Mutational analysis of a minibinder against a PadR N-terminal domain

The target was the transcription regulator PadR N-terminal domain-containing protein.

Target sequence: MALRRGMLEPVVLATVEHHQRYAGEIAERLRAAGFPVQDGTLHPLLNRLRREGLVVHEWHESPTGPPRKYLTLSEDGRVQLEQFRAYFHTLASMLDSIGR

Starting binder sequence: SERERERERERRAFKESLLDRLYDLIDYAEQDDIDKDSIIDKLTEFAGMFKPGSEVSKDMKKIIKKIIKKIKEAKNLEESIQILKSFIKELEKN

In silico complex, binder last:
Amino acid sequence: MALRRGMLEPVVLATVEHHQRYAGEIAERLRAAGFPVQDGTLHPLLNRLRREGLVVHEWHESPTGPPRKYLTLSEDGRVQLEQFRAYFHTLASMLDSIGR
Amino acid sequence: SERERERERERRAFKESLLDRLYDLIDYAEQDDIDKDSIIDKLTEFAGMFKPGSEVSKDMKKIIKKIIKKIKEAKNLEESIQILKSFIKELEKN
């Protein structure tokens, strides 16, 4: 539980690293990767990440469907995600070595 | 049928869009100096983003108008936020 909660932000940031996605697409990517998140958790998190400047959003109209709020990773979000990646890499290396 | 499956995908897409907007409005409403009239304005603007000619789009506009009506009847911003939360609950159950 605690580890999953600590991973939620970096996993969500990663879903929009290379793709512009709306919340439903993010939720589906997370579910497919074995990391499902409830709407009541995901939406407030996305709004917090926007307030913190880690993602940006834009509402797009569609000629054939509903308006969608697309999210992309900001430059600060890219830095934060790379810091998460470096930290997790360090932890994996430490686990391999500290038990020897 | 294929037409029924297409309408169900459309309903789900519009429901997801409205749900996303309602969460945005709750987040917006938690800022300083926000009143319920600004929430009404944003809901009106959102309804205008729906293209005409779809029965599902028309149904969603009716839901948005119902939300606006309830917020106009609300006493204050706090009651307006509770109205938004109640609609979120209804949408998430379906």

All structures and changes in binding described here were computed, and none was measured.

(1) Asp20Ser/Phe46Gln was made in the starting binder, which served as the first baseline. Asp20, in helix 1, had hydrogen-bonded to target His43, lain against Trp59 and formed a salt bridge with Lys69; Phe46, in helix 2, had rested on target Trp59 and Pro67. With both mutations introduced, predicted binding declined sharply. No reliable complex emerged. Loss of the charge pair, the aromatic packing or both may have been responsible.

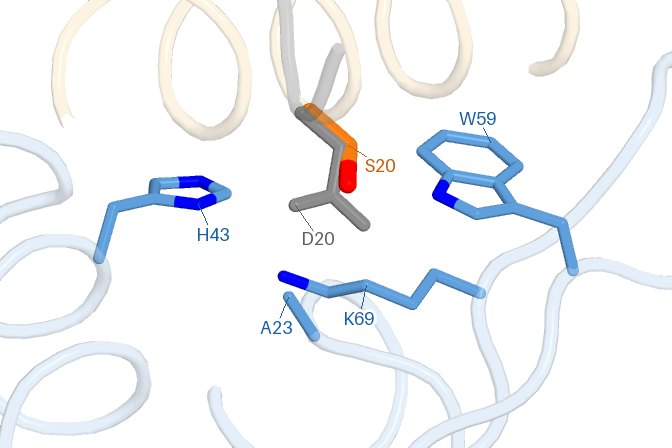
Asp20Ser, superposed on the baseline pose near target His43, Trp59 and Lys69, with the old side chain gray, the new one orange and target residues blue. Throughout, dashed lines are the polar contacts of just the one model drawn; the text counts only contacts that most of the models share.

(2) Phe14Leu/Asp20Ala/Asp24Gln/Asp27Lys altered four helix 1 residues, including Asp20 again. Phe14 had covered target Gly65 and Pro66, Asp24 had bonded to target Trp59 and Lys69, and Asp27 had paired with target Arg50 and Arg51. The combination made for a far worse predicted binder, which could not be placed with confidence. Removing three carboxylates and adding a lysine probably suited this basic surface poorly.

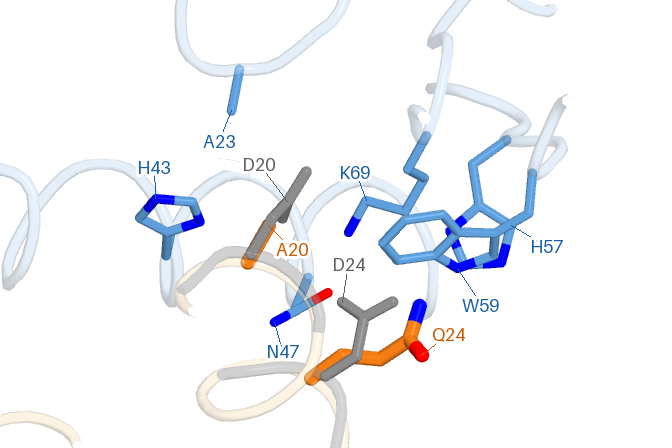
Asp20Ala and Asp24Gln, superposed on the baseline pose near target His43, Trp59 and Lys69.

(3) Leu19Ile changed a helix 1 residue that had only grazed target Asp39. The model expected binding to rise, and this design became the baseline. Ile19 brushed target His43 instead, a contact too slight to explain the gain. Its branched side chain may have subtly adjusted the seating of the helix.

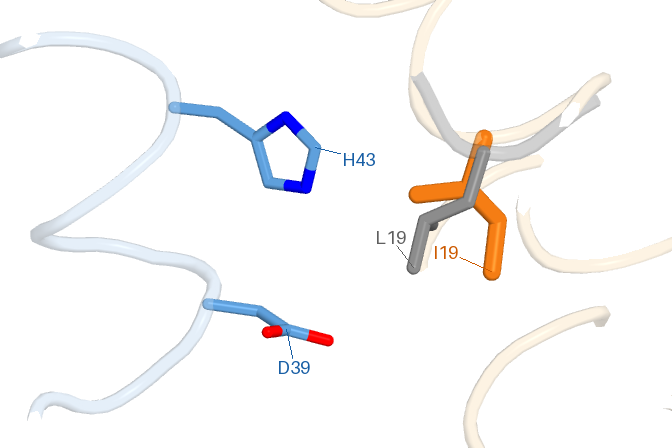
Leu19Ile beside target Asp39 and His43.

(4) Asp20Ser/Tyr23Pro replaced the aspartate that engaged target His43, Trp59 and Lys69, together with the helix 1 tyrosine lying on target His43 and Pro44. The modelled grip was far looser than before, and no dependable pose was found. Proline lacks the amide hydrogen needed within a helix, so backbone distortion may have compounded the loss of both side chains.

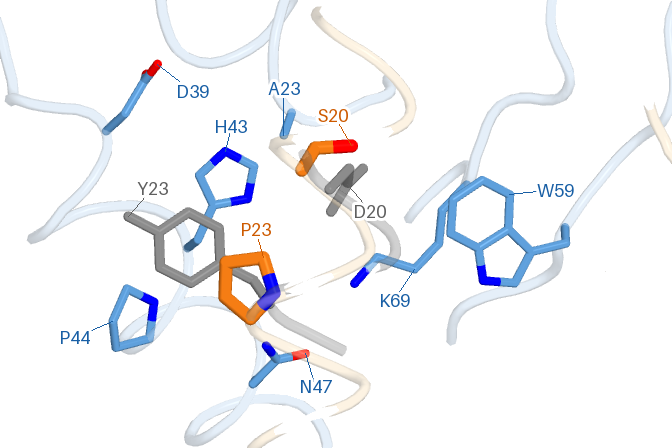
Asp20Ser and Tyr23Pro, superposed on the baseline pose near target His43, Pro44, Trp59 and Lys69.

(5) Glu16Met removed a helix 1 carboxylate that had formed a salt bridge with target Arg68. When it was introduced, predicted binding declined steeply. Met16 found no lasting partner, while binder Asp20 lost its packing on His43 and its bridge to Lys69, and binder Tyr23 left Pro44. The damage thus appeared to extend along the helix, beyond the missing charge pair.

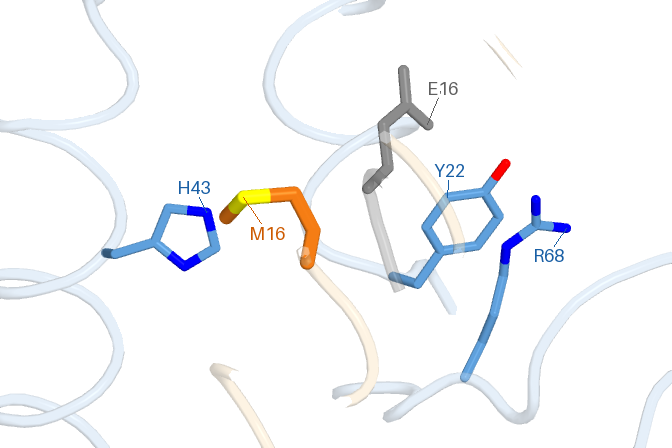
Glu16Met with target Tyr22, His43 and Arg68.

(6) Glu16Ala/Phe50Val removed the same bridge to Arg68 and shortened a binder loop residue that had lain on target Pro67. The pair made for an essentially unchanged predicted binder and was not retained. Ala16 made no stable contact, and Val50 still reached Pro67. Unless valine compensated, the bridge was dispensable, suggesting that the earlier penalty arose from methionine itself.

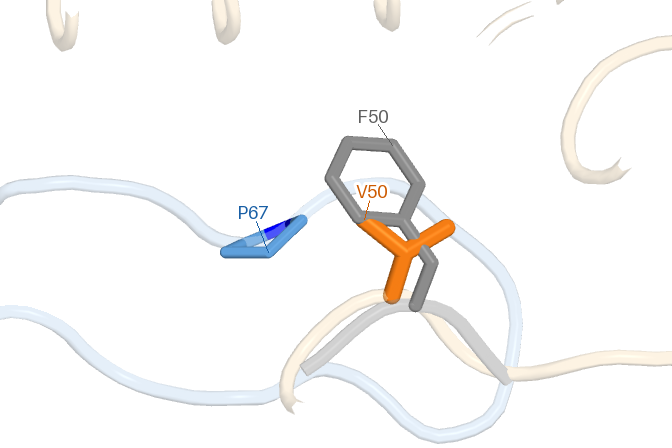
Phe50Val beside target Pro67.

(7) Tyr23Leu/Asp24Asn replaced the ring over target His43 and Pro44 and neutralized the aspartate bonded to target Trp59 and Lys69. The model expected binding to fall markedly, and the binder's position became uncertain. Leucine may have been a poor substitute for a flat aromatic face, although the lost charge could also have contributed.

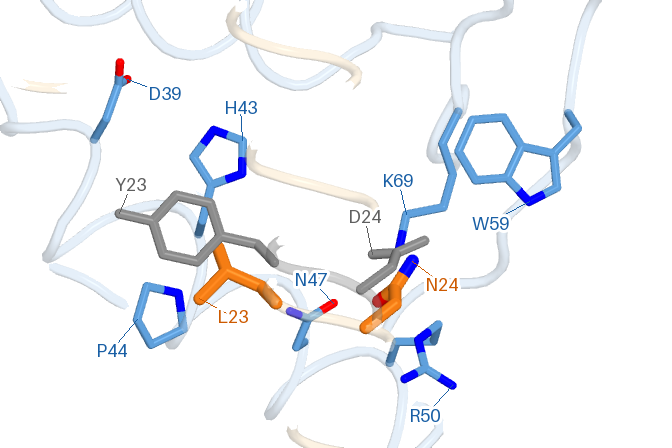
Tyr23Leu and Asp24Asn near target His43, Pro44, Trp59 and Lys69.

(8) Ile19Val/Phe46Met/Met49Phe/Phe50Tyr changed the residue brushing target His43 and three in helix 2 and the following loop. All three had touched target Pro67; Phe46 and Met49 had also met Trp59, and Met49 had reached Glu61. The predicted grip was much looser than before. Val19 still brushed His43, but the other three lost steady contact, and binder Asp20 and Tyr23 shed some of theirs. The reshaped hydrophobic cluster probably no longer fitted Trp59 and Pro67.

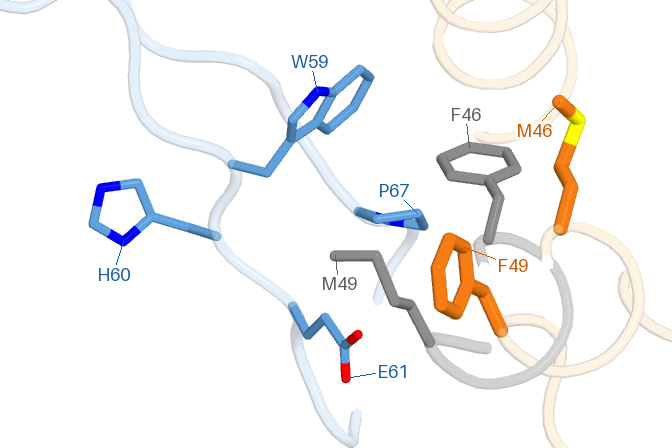
Phe46Met and Met49Phe near target Trp59, Glu61 and Pro67.

(9) Lys51Trp replaced a binder loop residue that, in the baseline, only skimmed target Ser62 and Pro63. On its introduction, predicted binding held steady, and the baseline was kept. Trp51 lay against Pro63 and Thr64 and hydrogen-bonded to the backbone of Gly65. Additional contact with this possibly mobile target loop seemed to be worth little.

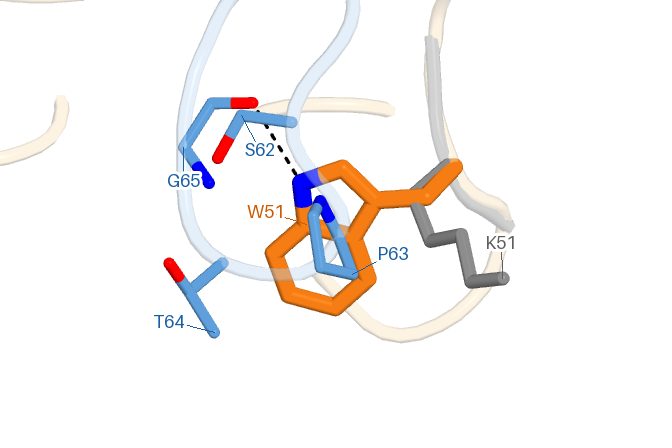
Lys51Trp beside target Ser62, Pro63, Thr64 and Gly65.

(10) Tyr23Gln/Phe46Val removed two aromatic rings, one from target His43 and Pro44 and the other from target Trp59 and Pro67. This made for a much worse predicted binder with no well-defined pose. Neither polar glutamine nor short valine was likely to cover the same surface, but their effects could not be separated here.

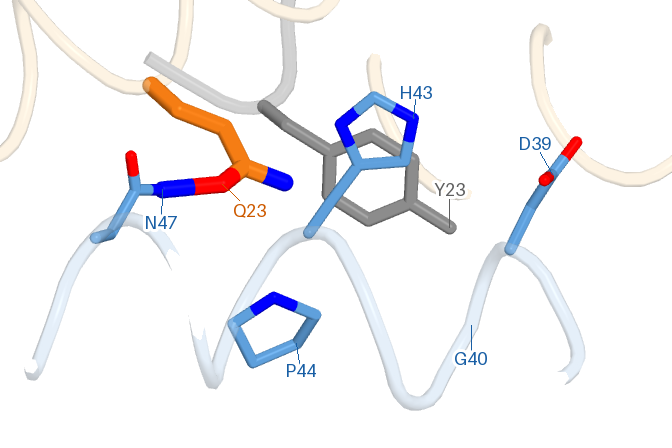
Tyr23Gln near target His43, Pro44 and Asn47.

(11) Asp20Gln/Arg21Trp/Asp24Phe/Lys51Gln replaced both aspartates paired with target Lys69, the helix 1 arginine resting on target Trp59, and the lysine near target Pro63. The model expected binding to fall a long way and offered no trustworthy complex. Lys69 had presumably been left without an acidic partner, and two large rings may have crowded Trp59.

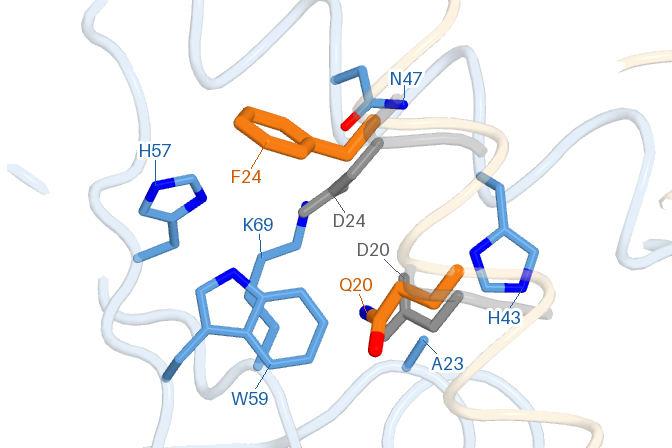
Asp20Gln and Asp24Phe near target His43, Trp59 and Lys69.

(12) Tyr23Gln alone replaced the ring that had covered target His43 and Pro44. The variant's computed grip was far looser than before. Gln23 held no steady contact, binder Asp20 left His43, and binder Glu16 lost Arg68. New contacts with target His57, His60 and Pro63 suggested that the binder had shifted. This single mutation implicated Tyr23 as an anchor and could account for much of the decline in design 10.

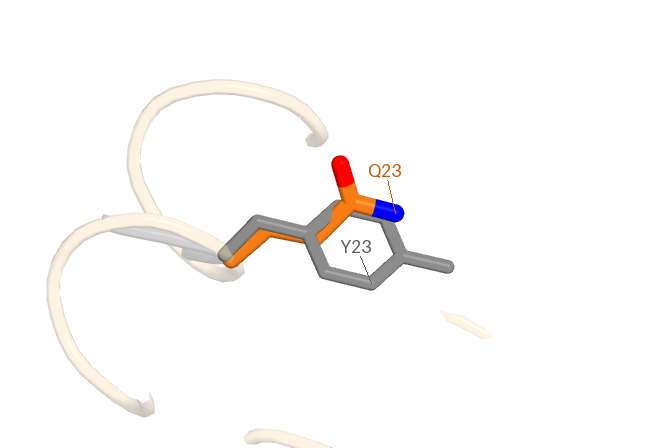
Tyr23Gln, with the earlier binder superposed on the new pose and no target residue close enough to be drawn.

(13) Phe14Tyr/Lys93Ala added a hydroxyl to the ring on target Gly65 and Pro66 and shortened a helix 4 lysine with no persistent target contact. With these mutations, predicted binding improved, and the design became the baseline. Tyr14 kept the same packing, and Ala93 remained clear of the target. The contacts did not explain the gain, which could not be assigned to either mutation.

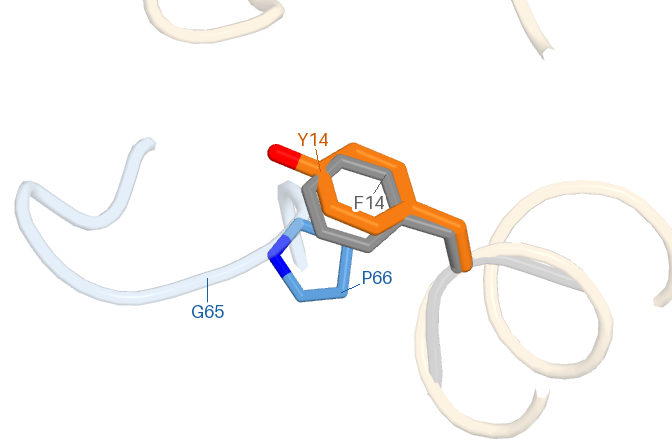
Phe14Tyr against target Gly65 and Pro66.

(14) Glu16Ala/Asp20Ser/Asp24Asn/Glu92Lys removed the salt bridges to target Arg68 and Lys69 and reversed a helix 4 charge lying near target Asp39. The set made for a far worse predicted binder. Ala16 had no steady partner, and Ser20, Asn24 and Lys92 made only glancing contacts, although binder Tyr14 gained a hydrogen bond to the Gly65 backbone. Since Glu16Ala had been tolerated in design 6, stripping both acids from Lys69 was the likelier cause.

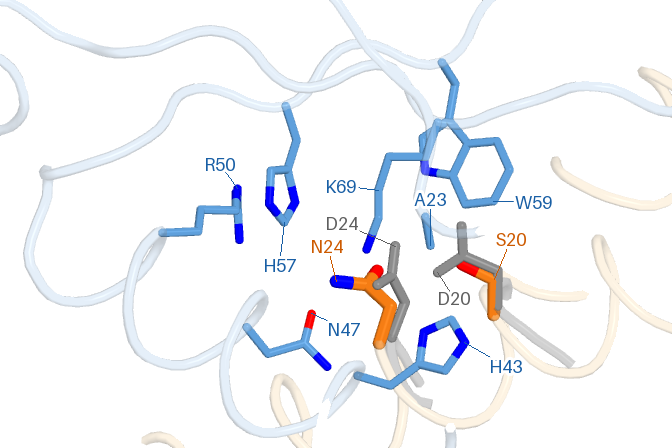
Asp20Ser and Asp24Asn near target His43, Trp59 and Lys69.

(15) Ser17Glu/Phe46Tyr/Phe50Leu/Glu92Leu changed a helix 1 serine that had touched target Pro66 and hydrogen-bonded to the Pro67 backbone, both phenylalanines on Pro67, and the glutamate near target Asp39. The model expected binding to fall substantially. Glu17 lost the backbone bond and paired with Arg68 in place of binder Glu16. Leu50 kept Pro67, Tyr46 touched only Trp59, and Leu92 had no stable contact. Binder Arg21 also approached the like-charged Lys69. The longer side chain at position 17 may have displaced the helix, though it was not tested alone.

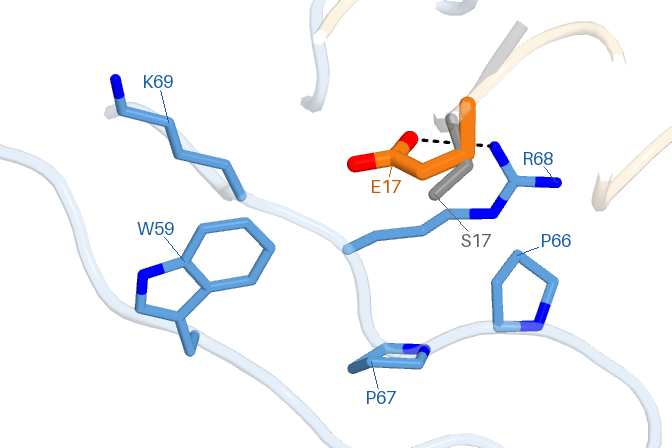
Ser17Glu near target Pro66, Pro67 and Arg68.

(16) Asn76Ser altered a binder loop residue that had made no lasting contact with the target. The predicted grip was about as tight as before, and the mutation was not kept. Ser76 likewise stayed off the interface. Binder Lys51 lost a hydrogen bond to the target Thr64 backbone, apparently at little cost.

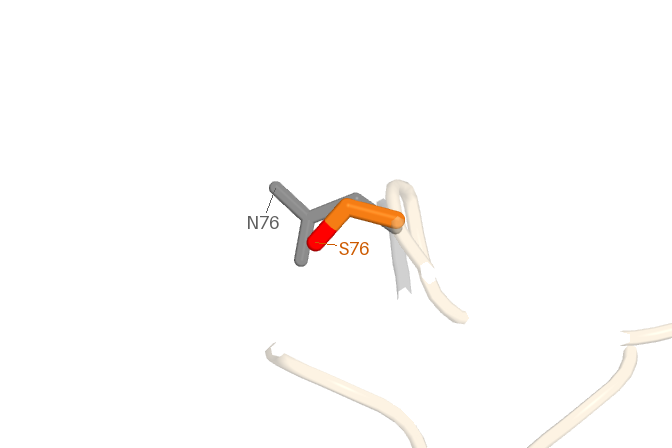
Asn76Ser, with no target residue close enough to be drawn.

(17) Glu10Lys/Asp24Ser/Gln31His/Phe46Tyr changed two helix 1 residues without steady contacts (Glu10 and Gln31), the aspartate bonded to target Trp59 and Lys69, and the ring on target Trp59 and Pro67. When these were introduced, predicted binding improved, establishing a new baseline. Lys10 grazed Thr64, Ser24 hydrogen-bonded to Lys69, His31 lay against Arg51, and Tyr46 retained both partners. Binder Asp32 gained a salt bridge to Arg50, and binder Tyr14 bonded to the Gly65 backbone, while binder Asp20 lost its hydrogen bond to His43 and binder Lys51 left Thor64's side of the loop. Wider engagement of the two arginines may have helped, but no mutation could be credited individually.

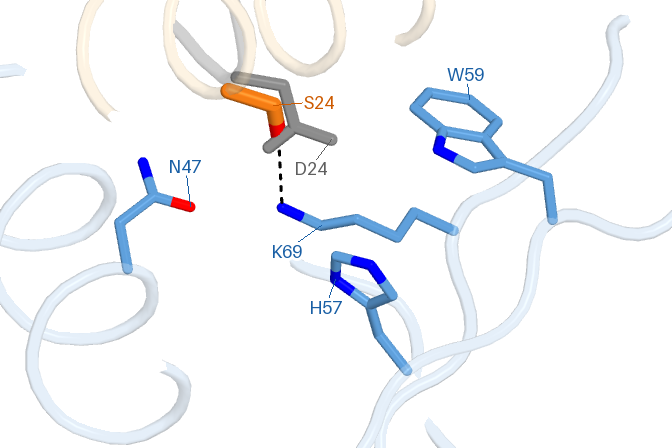
Asp24Ser near target Asn47, His57, Trp59 and Lys69.

(18) Ser24Val removed the hydroxyl that had bonded to target Lys69. It made for a practically unchanged predicted binder, so serine was retained. Val24 rested against target His57 and Lys69. Nonpolar contact may have replaced the hydrogen bond, and with binder Asp20 present, position 24 did not appear to need a charge.

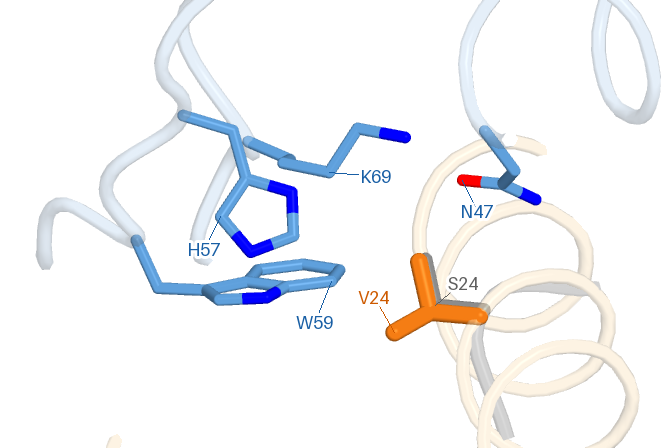
Ser24Val near target His57, Trp59 and Lys69.

(19) Glu92Pro removed the helix 4 carboxylate near target Asp39. The model expected binding to hold, and the baseline stood. Pro92 made no steady target contact. The like-charge repulsion was probably weak, or its relief was offset by placing proline in a helix.

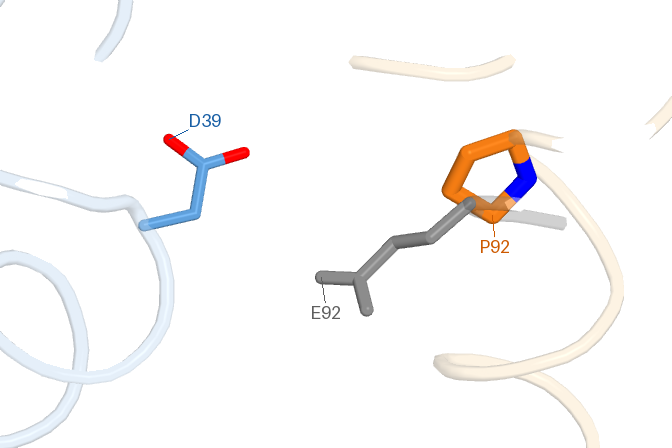
Glu92Pro with target Asp39.

Design 17 was the best overall and was predicted to bind far better than the starting binder, through a confidently modelled interface. It carried Glu10Lys/Phe14Tyr/Leu19Ile/Asp24Ser/Gln31His/Phe46Tyr/Lys93Ala.

Final binder sequence: SERERERERKRRAYKESLIDRLYSLIDYAEHDDIDKDSIIDKLTEYAGMFKPGSEVSKDMKKIIKKIIKKIKEAKNLEESIQILKSFIKELEAN

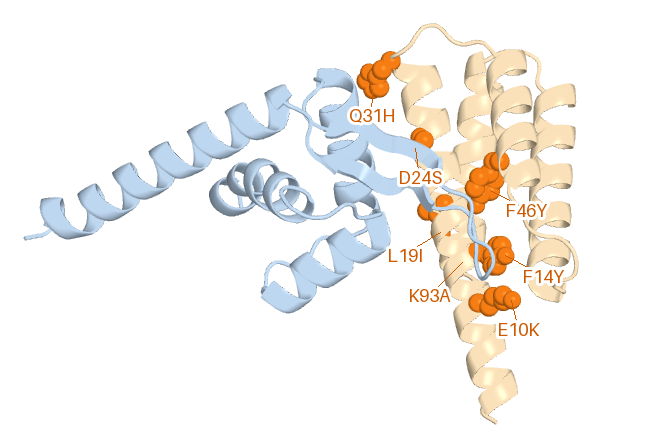
The final complex, with the target pale blue, the binder pale orange and side chains that differ from the start shown as orange spheres.

Taken together, the predictions favored an interface carried by binder helix 1, with tyrosine at position 23 over target His43 and Pro44 and aspartate at position 20 facing target Lys69. Every design that replaced either fared far worse, although only Tyr23 was changed alone. The target's Gly65–Pro67 loop was well served by an aromatic ring at binder position 14 and a small hydrogen-bonding serine at 17. Target Trp59 and Pro67 suited phenylalanine or tyrosine at binder position 46, supported by Met49 and a hydrophobic residue at 50. Target Arg50 and Arg51 were met by binder Asp27, His31 and Asp32, and isoleucine was preferred to leucine at binder position 19.

The predictions allowed serine or valine at binder position 24 and were largely indifferent to Lys51Trp, Asn76Ser and Glu92Pro. They disfavored methionine at 16 and the loss of the Tyr23 ring. Less certainly, since the evidence came from combined mutations, they also argued against enlarging Ser17, rebuilding the hydrophobic cluster all at once, or depriving target Lys69 of an acidic partner.